Engineer: This site on a bacterial MerR family transcriptional regulator mixes greasy side chains with acidic and polar ones. How does a 63-residue minibinder cover the former without stranding the latter away from water?

Target: MHRRWTVGALSEMLGIAAPTLRTWERRYGVGPTFRTTGGHRRYTIIDADRVATMARFIEDGLSAHDAADRVKRLAPHELAAIVGSGPEGLRASGHEQAVFEILAGTKEFDAAKVQSVAENAIARFGIEEAWDEVIAPAMIEVGVQWADGRLGVASEHLVTAGILSALRAAAHEHPTRGPSRVVLACIEEEQHKLPIVALGAALAKRGHPWTELGARLPIESLEAFVTSSSPAAVFLWASYVGPSEEDLVRLESLGRSTRLLLGGTGWPDGMATSHSLSQAAAQLHEALSQPPTLMPWPNPMSSPRSKGPSPTSG

Starting binder: MDEELREYERLFGAFFQAFWEVEPRYENRGSSSPWMQRVLEKYLELLERYKEFKRRRREEEEE

Predicted starting complex, target first:
Amino acid sequence: MHRRWTVGALSEMLGIAAPTLRTWERRYGVGPTFRTTGGHRRYTIIDADRVATMARFIEDGLSAHDAADRVKRLAPHELAAIVGSGPEGLRASGHEQAVFEILAGTKEFDAAKVQSVAENAIARFGIEEAWDEVIAPAMIEVGVQWADGRLGVASEHLVTAGILSALRAAAHEHPTRGPSRVVLACIEEEQHKLPIVALGAALAKRGHPWTELGARLPIESLEAFVTSSSPAAVFLWASYVGPSEEDLVRLESLGRSTRLLLGGTGWPDGMATSHSLSQAAAQLHEALSQPPTLMPWPNPMSSPRSKGPSPTSG
Amino acid sequence: MDEELREYERLFGAFFQAFWEVEPRYENRGSSSPWMQRVLEKYLELLERYKEFKRRRREEEEE
Repeated sequence: MHRRWTVGALSEMLGIAAPTLRTWERRYGVGPTFRTTGGHRRYTIIDADRVATMARFIEDGLSAHDAADRVKRLAPHELAAIVGSGPEGLRASGHEQAVFEILAGTKEFDAAKVQSVAENAIARFGIEEAWDEVIAPAMIEVGVQWADGRLGVASEHLVTAGILSALRAAAHEHPTRGPSRVVLACIEEEQHKLPIVALGAALAKRGHPWTELGARLPIESLEAFVTSSSPAAVFLWASYVGPSEEDLVRLESLGRSTRLLLGGTGWPDGMATSHSLSQAAAQLHEALSQPPTLMPWPNPMSSPRSKGPSPTSG
Repeated sequence: MDEELREYERLFGAFFQAFWEVEPRYENRGSSSPWMQRVLEKYLELLERYKEFKRRRREEEEE
């Protein structure tokens, strides 16, 4: 699952000459710690973070000896924090490299490469950062090249399929147990489901099972599901086209019966929506951490509905 | 005409799902890099191309 680098690959990624990397290994013990089946040495993610941190300490004025001693004493999470808090170059370079590799795989019609790069980005950066800094930028780059006539529709399908597979794999890295109390869906007008698949992976990382009802879910089906299963929360996605005015009224009523969270840019101005994958995952985590209502209760607010939810559900 | 518009919207929808806000706020995603700022510019350019495409198709249908 985890990415490994040769000396040459790490040299290119970090902008540090390969002879320098070999000297740091030989002289200071800062080098690759993984061995392939064939005995070849490879840098792990932790090794790469250590090398990057050493370079930063030297740039900040430490001798190579003192920088090496210091990085060898840092825990993996301390190295990751230093790499993340440094100049944009080291962490941003990792994001940019992953984006370029996805684009290369897309141009070569290599779906396995797209999937592998996306999986590695998720493993290295976490699902939320990988979405924001790698996956979203890669999709926009594909979109720009498509709009310019440099990529065709098949390229969009391929990058979407590779990303979908990577998000599914990420969710499977965190098996969840127990009945699902959260529903993830897209409104009927919405064909594109990657955001709710990504949200599922983020929920899996937090230990929460979910029910994915997918794209193009009719409101009647959502209403029936909520009535039957009484979920703790429902998340609905809509990108550029929102629901009808009639469906909005029905969704407002539904939001009085279940915790209803909205995501994407397709909702009318003034509606409360999640601003990011991270925020959506955190909001759902909070909703799932509260005690469940034993029975759905009718909403007593001023809505002139003819009948509220049945108190016997559940 | 309606089929071509639906196909174009499908493709733009595939890219719009990348962003959770019309104008993403970098504060919620950590510090912005020059790389990410250029990605945001490209996203906004795609959005404007989409709006222009829809406007032209509506004008063609009115004729």

Analyst: Every structure and binding effect here is computed, not measured. The binder meets the site with its first helix, the following loop and its third helix. Residues numbered up to 63 are the binder's, and higher numbers are the target's. Each design is compared with the template, the best so far.

Engineer: Does R10H, in the first helix, improve binding over the start?

Analyst: Yes, predicted binding improves, and this becomes the template. Arginine lies against target Q191 and makes a backbone hydrogen bond to H192. Histidine keeps both, adds a hydrogen bond to Q191 and packs against H192. A compact polar ring seems to suit this polar loop.

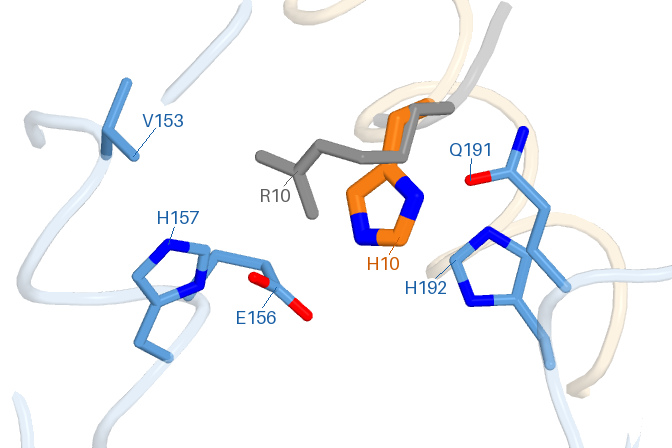
R10H beside target Q191 and H192, with the old side chain gray, the new one orange and target residues blue. Only one of the repeated predictions is pictured each time, with dashes for its possible hydrogen bonds; some don't hold up in repeat predictions, and the text doesn't count them.

Engineer: Do E9T in the first helix and W20S in the loop raise affinity?

Analyst: No, predicted affinity drops sharply, and no reliable bound structure emerges. E9 only grazes target Y240, whereas W20 nestles among W131, P195, F235, W237 and L277. Serine cannot fill that space, making it the likelier cause, though the edits come together.

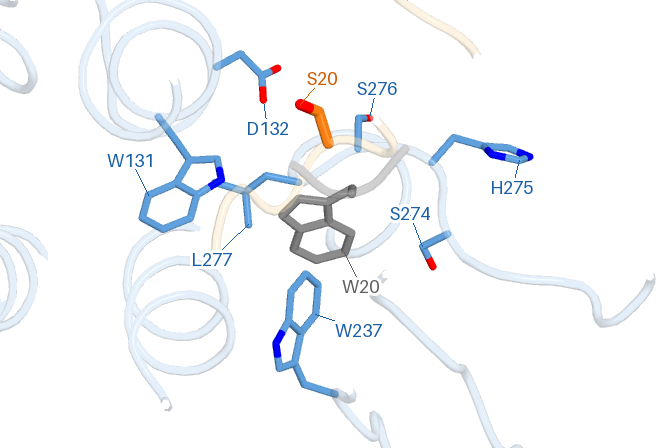
W20S with target W131, W237 and S274 through L277.

Engineer: Does Y43F, in the third helix, enhance binding?

Analyst: No, it reduces predicted binding. Both rings rest on target I140, but binder F19 loses target A136 and binder W20 loses P195. The hydroxyl may help position the loop, although it has no evident target partner.

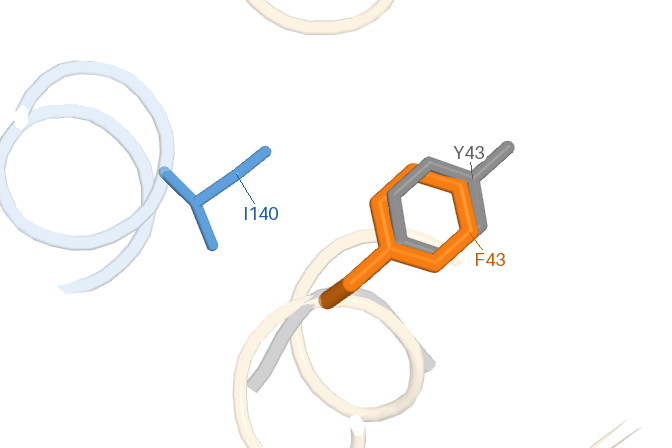
Y43F near target I140, with the old binder overlaid on the new pose.

Engineer: Evaluate W20D alone: better, worse or equivalent?

Analyst: A far worse binder in the predictions, with no dependable placement. Aspartate removes the large ring and offers a charge to a mostly nonpolar pocket. Together with the serine result, this suggests the pocket needs hydrophobic bulk.

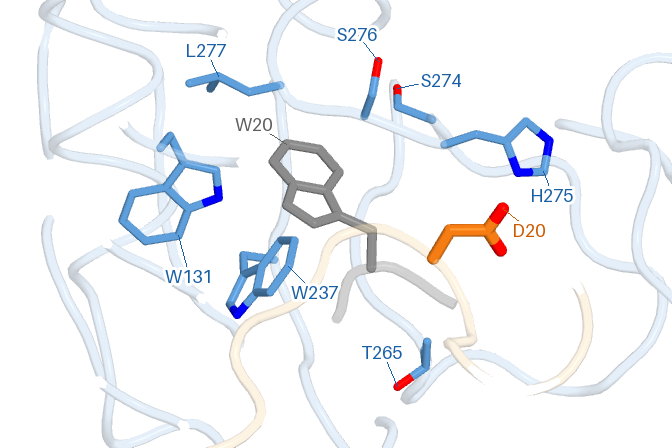
W20D with target W131, W237, H275 and L277.

Engineer: What happens with A14L and F15L in the first helix, plus E21L in the loop?

Analyst: Predicted binding deteriorates greatly. L14 reaches target M139 and V142 but loses alanine's backbone bond to H192. L15 trades phenylalanine's seat on V142, G143, W146 and E156 for I140. L21 cannot hydrogen bond to H275 as glutamate does. Binder H10 loses its bonds too, so the helix probably shifts, with no single edit clearly responsible.

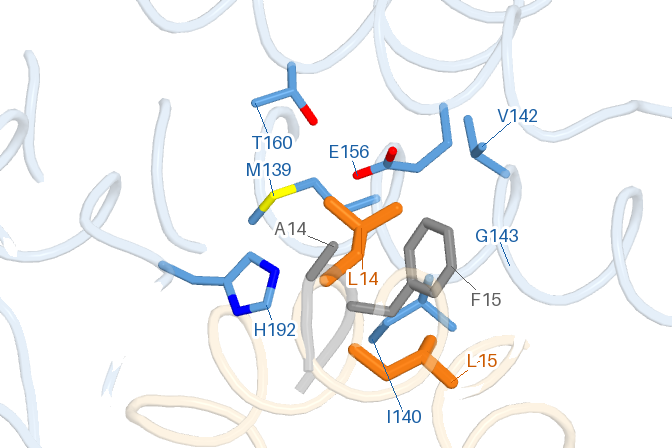
F15L and A14L among target M139, I140, V142, E156 and H192.

Engineer: Suppose F15Y goes in. Is that an upgrade?

Analyst: No, a predicted downgrade. Tyrosine keeps target V142, G143 and E156 but loses W146, as leucine does in the previous design. This spot seems to fit a plain aromatic ring, with little tolerance for a hydroxyl.

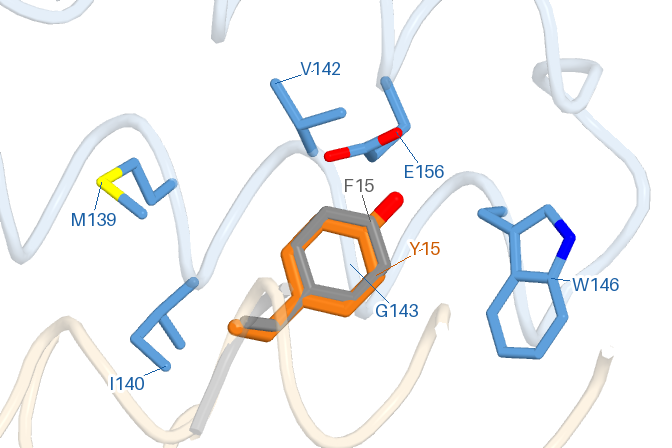
F15Y with target V142, G143, W146 and E156.

Engineer: Against the template, does binding improve with L11A in the first helix and W35F and V39S in the third?

Analyst: No, modelled binding declines. A11 keeps target W146 but gives up V153 and E156, while S39 keeps I140 but loses P137. F35 retains E96 and V99 and adds E141. Thinner nonpolar packing at 11 and 39 is a plausible, unisolated cause.

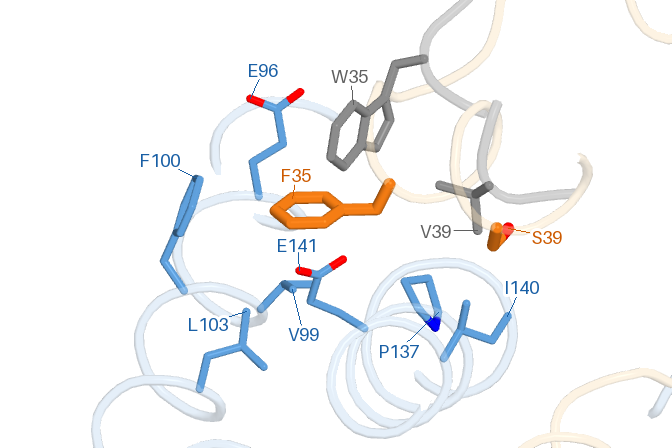
W35F and V39S near target E96, V99, P137 and I140, with the old binder overlaid on the new pose.

Engineer: Is affinity higher with F16H in the first helix and Y43I and L46F in the third?

Analyst: No, computed affinity falls steeply, and the binder's position becomes uncertain. In the template, F16 covers target Y240, Y43 covers I140, and L46 fits against I140, G143 and V144. Changing polarity or shape at all three may spoil the fit, but their effects cannot be separated.

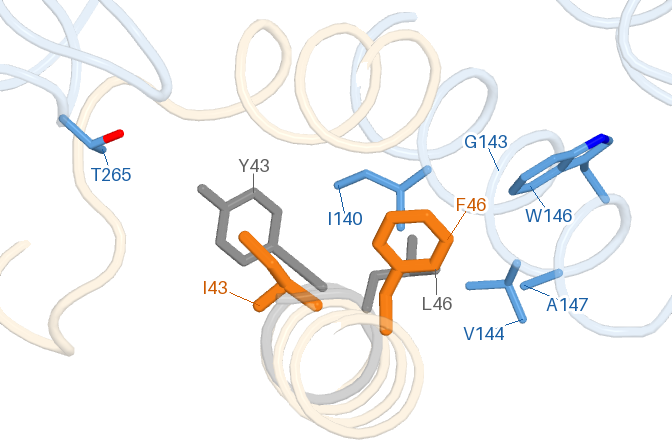
L46F and Y43I with target I140, G143 and V144.

Engineer: Does E7L, early in the first helix, enhance binding?

Analyst: No, predicted binding is essentially unaltered, so the template stays. Leucine packs against target V153, which glutamate only brushes. Small packing losses at binder A18, W20 and V39 may offset that gain.

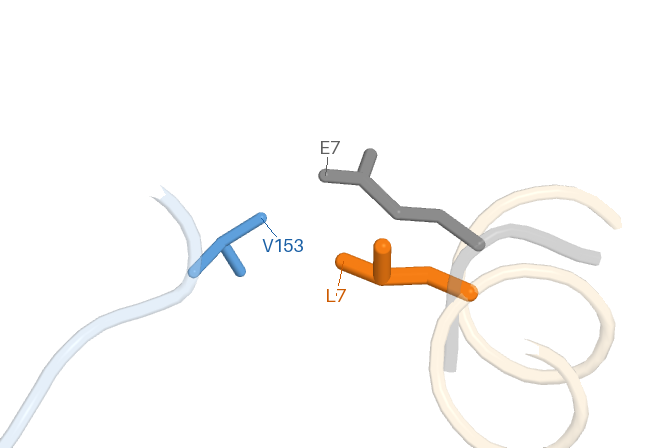
E7L beside target V153.

Engineer: How do H10N and F16S rate together?

Analyst: A worse binder, as modelled. Asparagine preserves the hydrogen bonds to target Q191 and H192 but lacks the ring's packing, and serine scarcely reaches Y240. Hydrogen bonds alone apparently don't replace that lost surface.

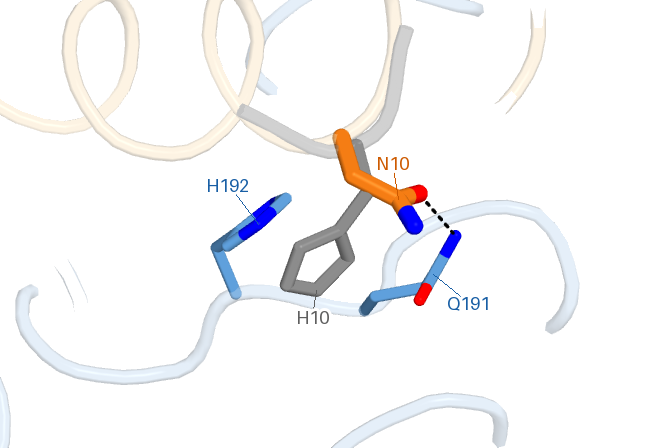
H10N with target Q191 and H192.

Engineer: What happens with F19Y in the loop and Y50H in the third helix?

Analyst: Binding is predicted to deteriorate greatly. Y19 still touches target A136 and I140, H50 still touches Y240, and binder W20 loses P195. Extra polarity on nonpolar surfaces may cost something, but the contacts don't explain so large a fall.

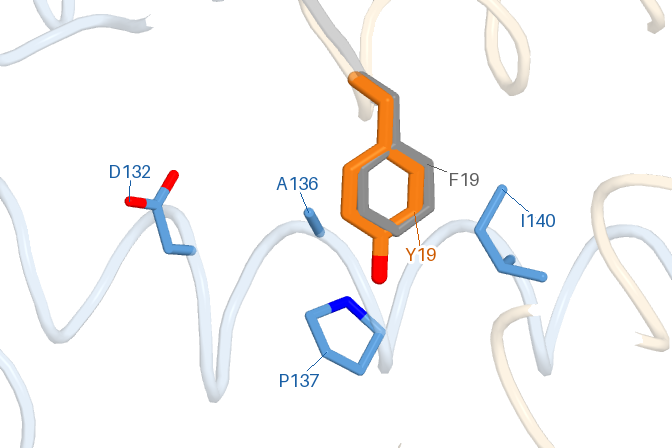
F19Y near target D132, A136, P137 and I140.

Engineer: Would F16L, the loop edit Q17S and L47Y in the third helix be an upgrade?

Analyst: Yes, a predicted upgrade, and all three enter the template. Leucine still covers target Y240. Serine keeps H192 but gives up glutamine's contacts with L194 and P195, including a hydrogen bond. Position 47 has no lasting target contact either way. Binder F15 gains M139, and W20 bonds to the backbone of S276. The loop may settle better, though no edit earns individual credit.

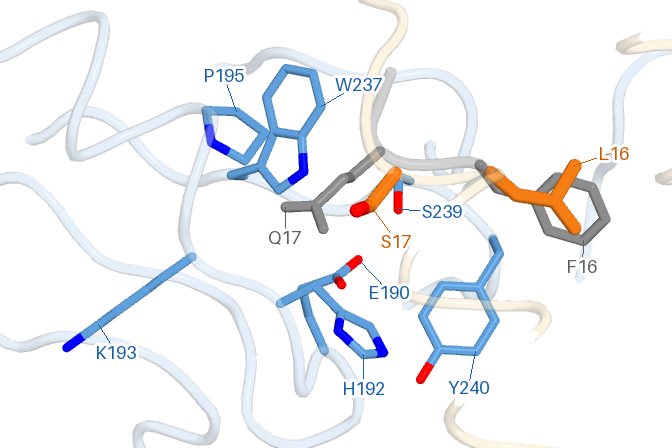
Q17S and F16L with target H192, P195, W237 and Y240.

Engineer: Compared with that template, does E9L improve binding?

Analyst: No, predicted binding declines severely. Neither residue holds a stable target contact. Binder S17 loses H192 and W20 loses its S276 bond, but the contacts don't reveal why this edit should matter so much.

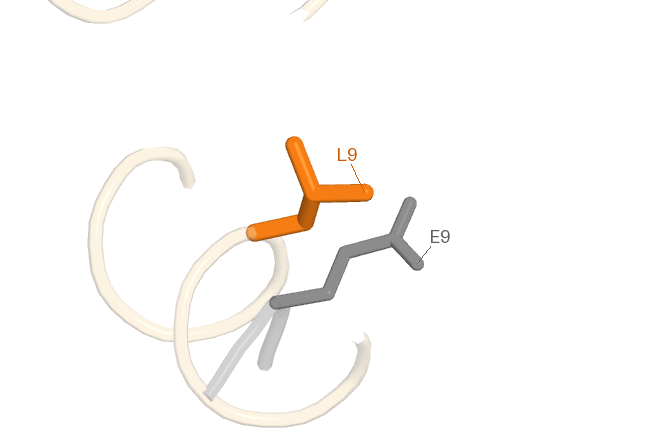
E9L, with no target residue near enough to draw.

Engineer: Do A18L and F19Q in the loop, with Y26W in the second helix, raise affinity?

Analyst: No, expected affinity drops sharply. L18 extends alanine's packing to target W131, L194 and P195, but Q19 loses A136 and P137, keeping only I140. Position 26 stays off the interface. Binder W20 also loses its S276 bond. A polar amide replacing the ring at 19 is one suspect.

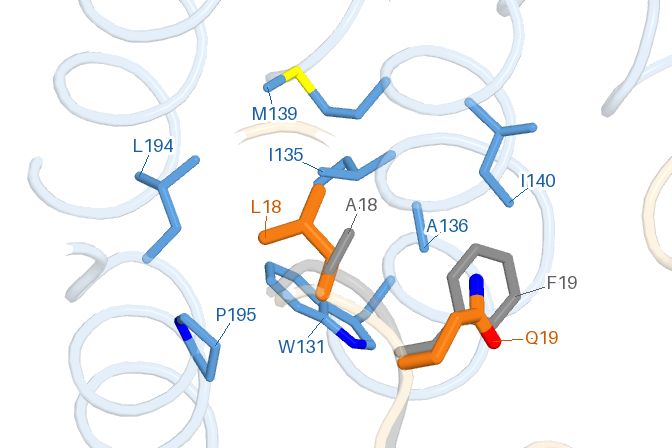
A18L and F19Q among target W131, A136, I140, L194 and P195.

Engineer: Do G13Q and A14T, in the first helix, enhance binding?

Analyst: No, they greatly reduce predicted binding. Glycine hardly meets the target, while Q13 bonds to the backbone of Q191 and packs against H192 and Y240. T14 bonds to E156 and H192. Yet binder W20 and R49 lose their bonds to target S276 and A147. Larger residues here may push the binder out of position despite their new contacts.

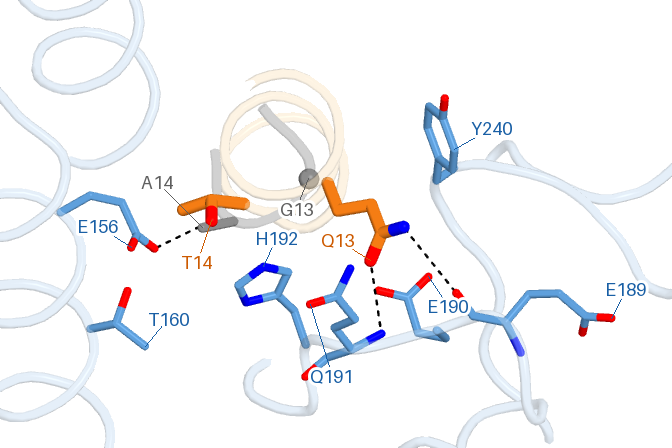
A14T and G13Q near target E156, Q191, H192 and Y240.

Engineer: Evaluate A18L paired with W35F.

Analyst: A better binder by prediction, and the new template. L18 keeps alanine's backbone bond to target W131 and its contacts with A136 and M139, adding packing on W131 and I135. F35 keeps E96 and V99 and gains F100. Both plausibly fill nonpolar space. Each also appears in an earlier losing design, so those losses may stem from the accompanying edits.

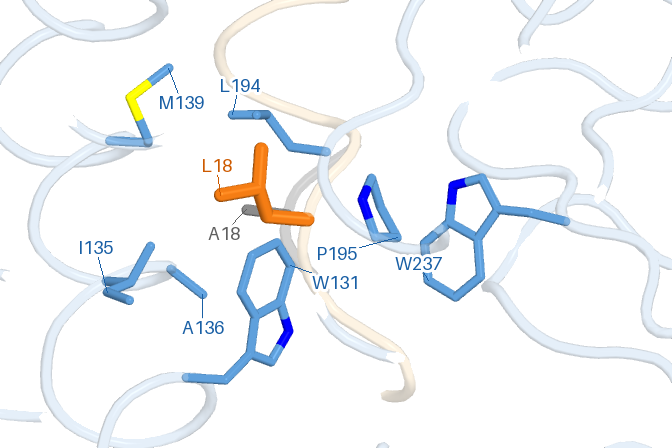
A18L among target W131, I135, A136 and M139.

Engineer: What happens when the loop carries F19Q and E21A?

Analyst: Predicted binding deteriorates badly. Q19 leaves target A136, P137 and I140 for T265, and A21 loses glutamate's hydrogen bond to H275, touching D132 instead. The loop seems to slip. Both designs containing F19Q fare poorly, though neither isolates it.

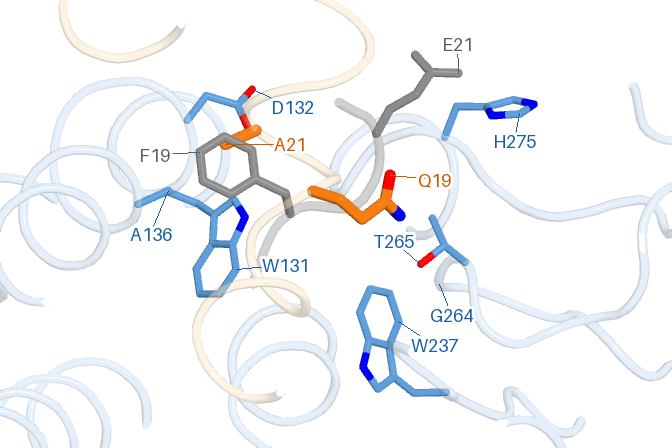
F19Q and E21A near target D132, A136, T265 and H275.

Engineer: Which design is best overall?

Analyst: The one carrying R10H, F16L, Q17S, A18L, W35F and L47Y. Its interface is modelled confidently, and its predicted binding is far better than the start's.

Final binder: MDEELREYEHLFGAFLSLFWEVEPRYENRGSSSPFMQRVLEKYLELYERYKEFKRRRREEEEE

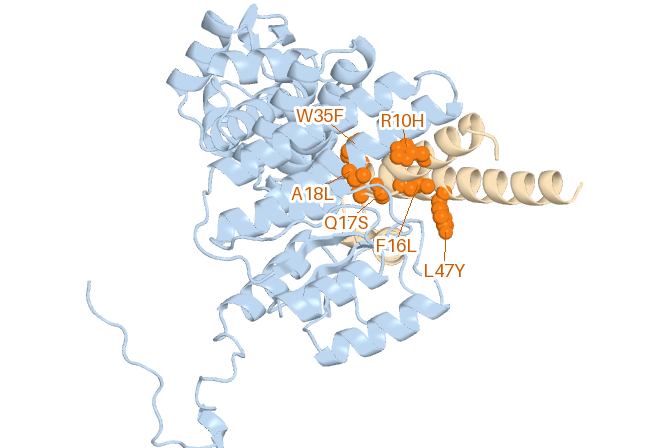
The final complex, with the target pale blue, the binder pale orange and side chains that differ from the start as orange spheres.

Engineer: So what does this target want from a binder?

Analyst: The predictions favor a hydrophobic core with polar contacts around it. Single edits support tryptophan at binder position 20 in the pocket by target W237, phenylalanine at 15 against W146, tyrosine at 43 over I140, histidine at 10 beside Q191 and H192, and glutamate at 9.

Combined edits suggest, less firmly, leucine at 11, 16, 18 and 46, phenylalanine at 19 and 35, valine at 39, small residues at 13, 14 and 17, and glutamate at 21 for target H275. Binder R38, K42 and R49 form salt bridges with target E96, E141 and D148, though none is tested.

The predictions disfavor small polar residues at 20, added polarity at 15 or 19, and bulk at 13 and 14. Extra contacts are not enough when the established ones loosen.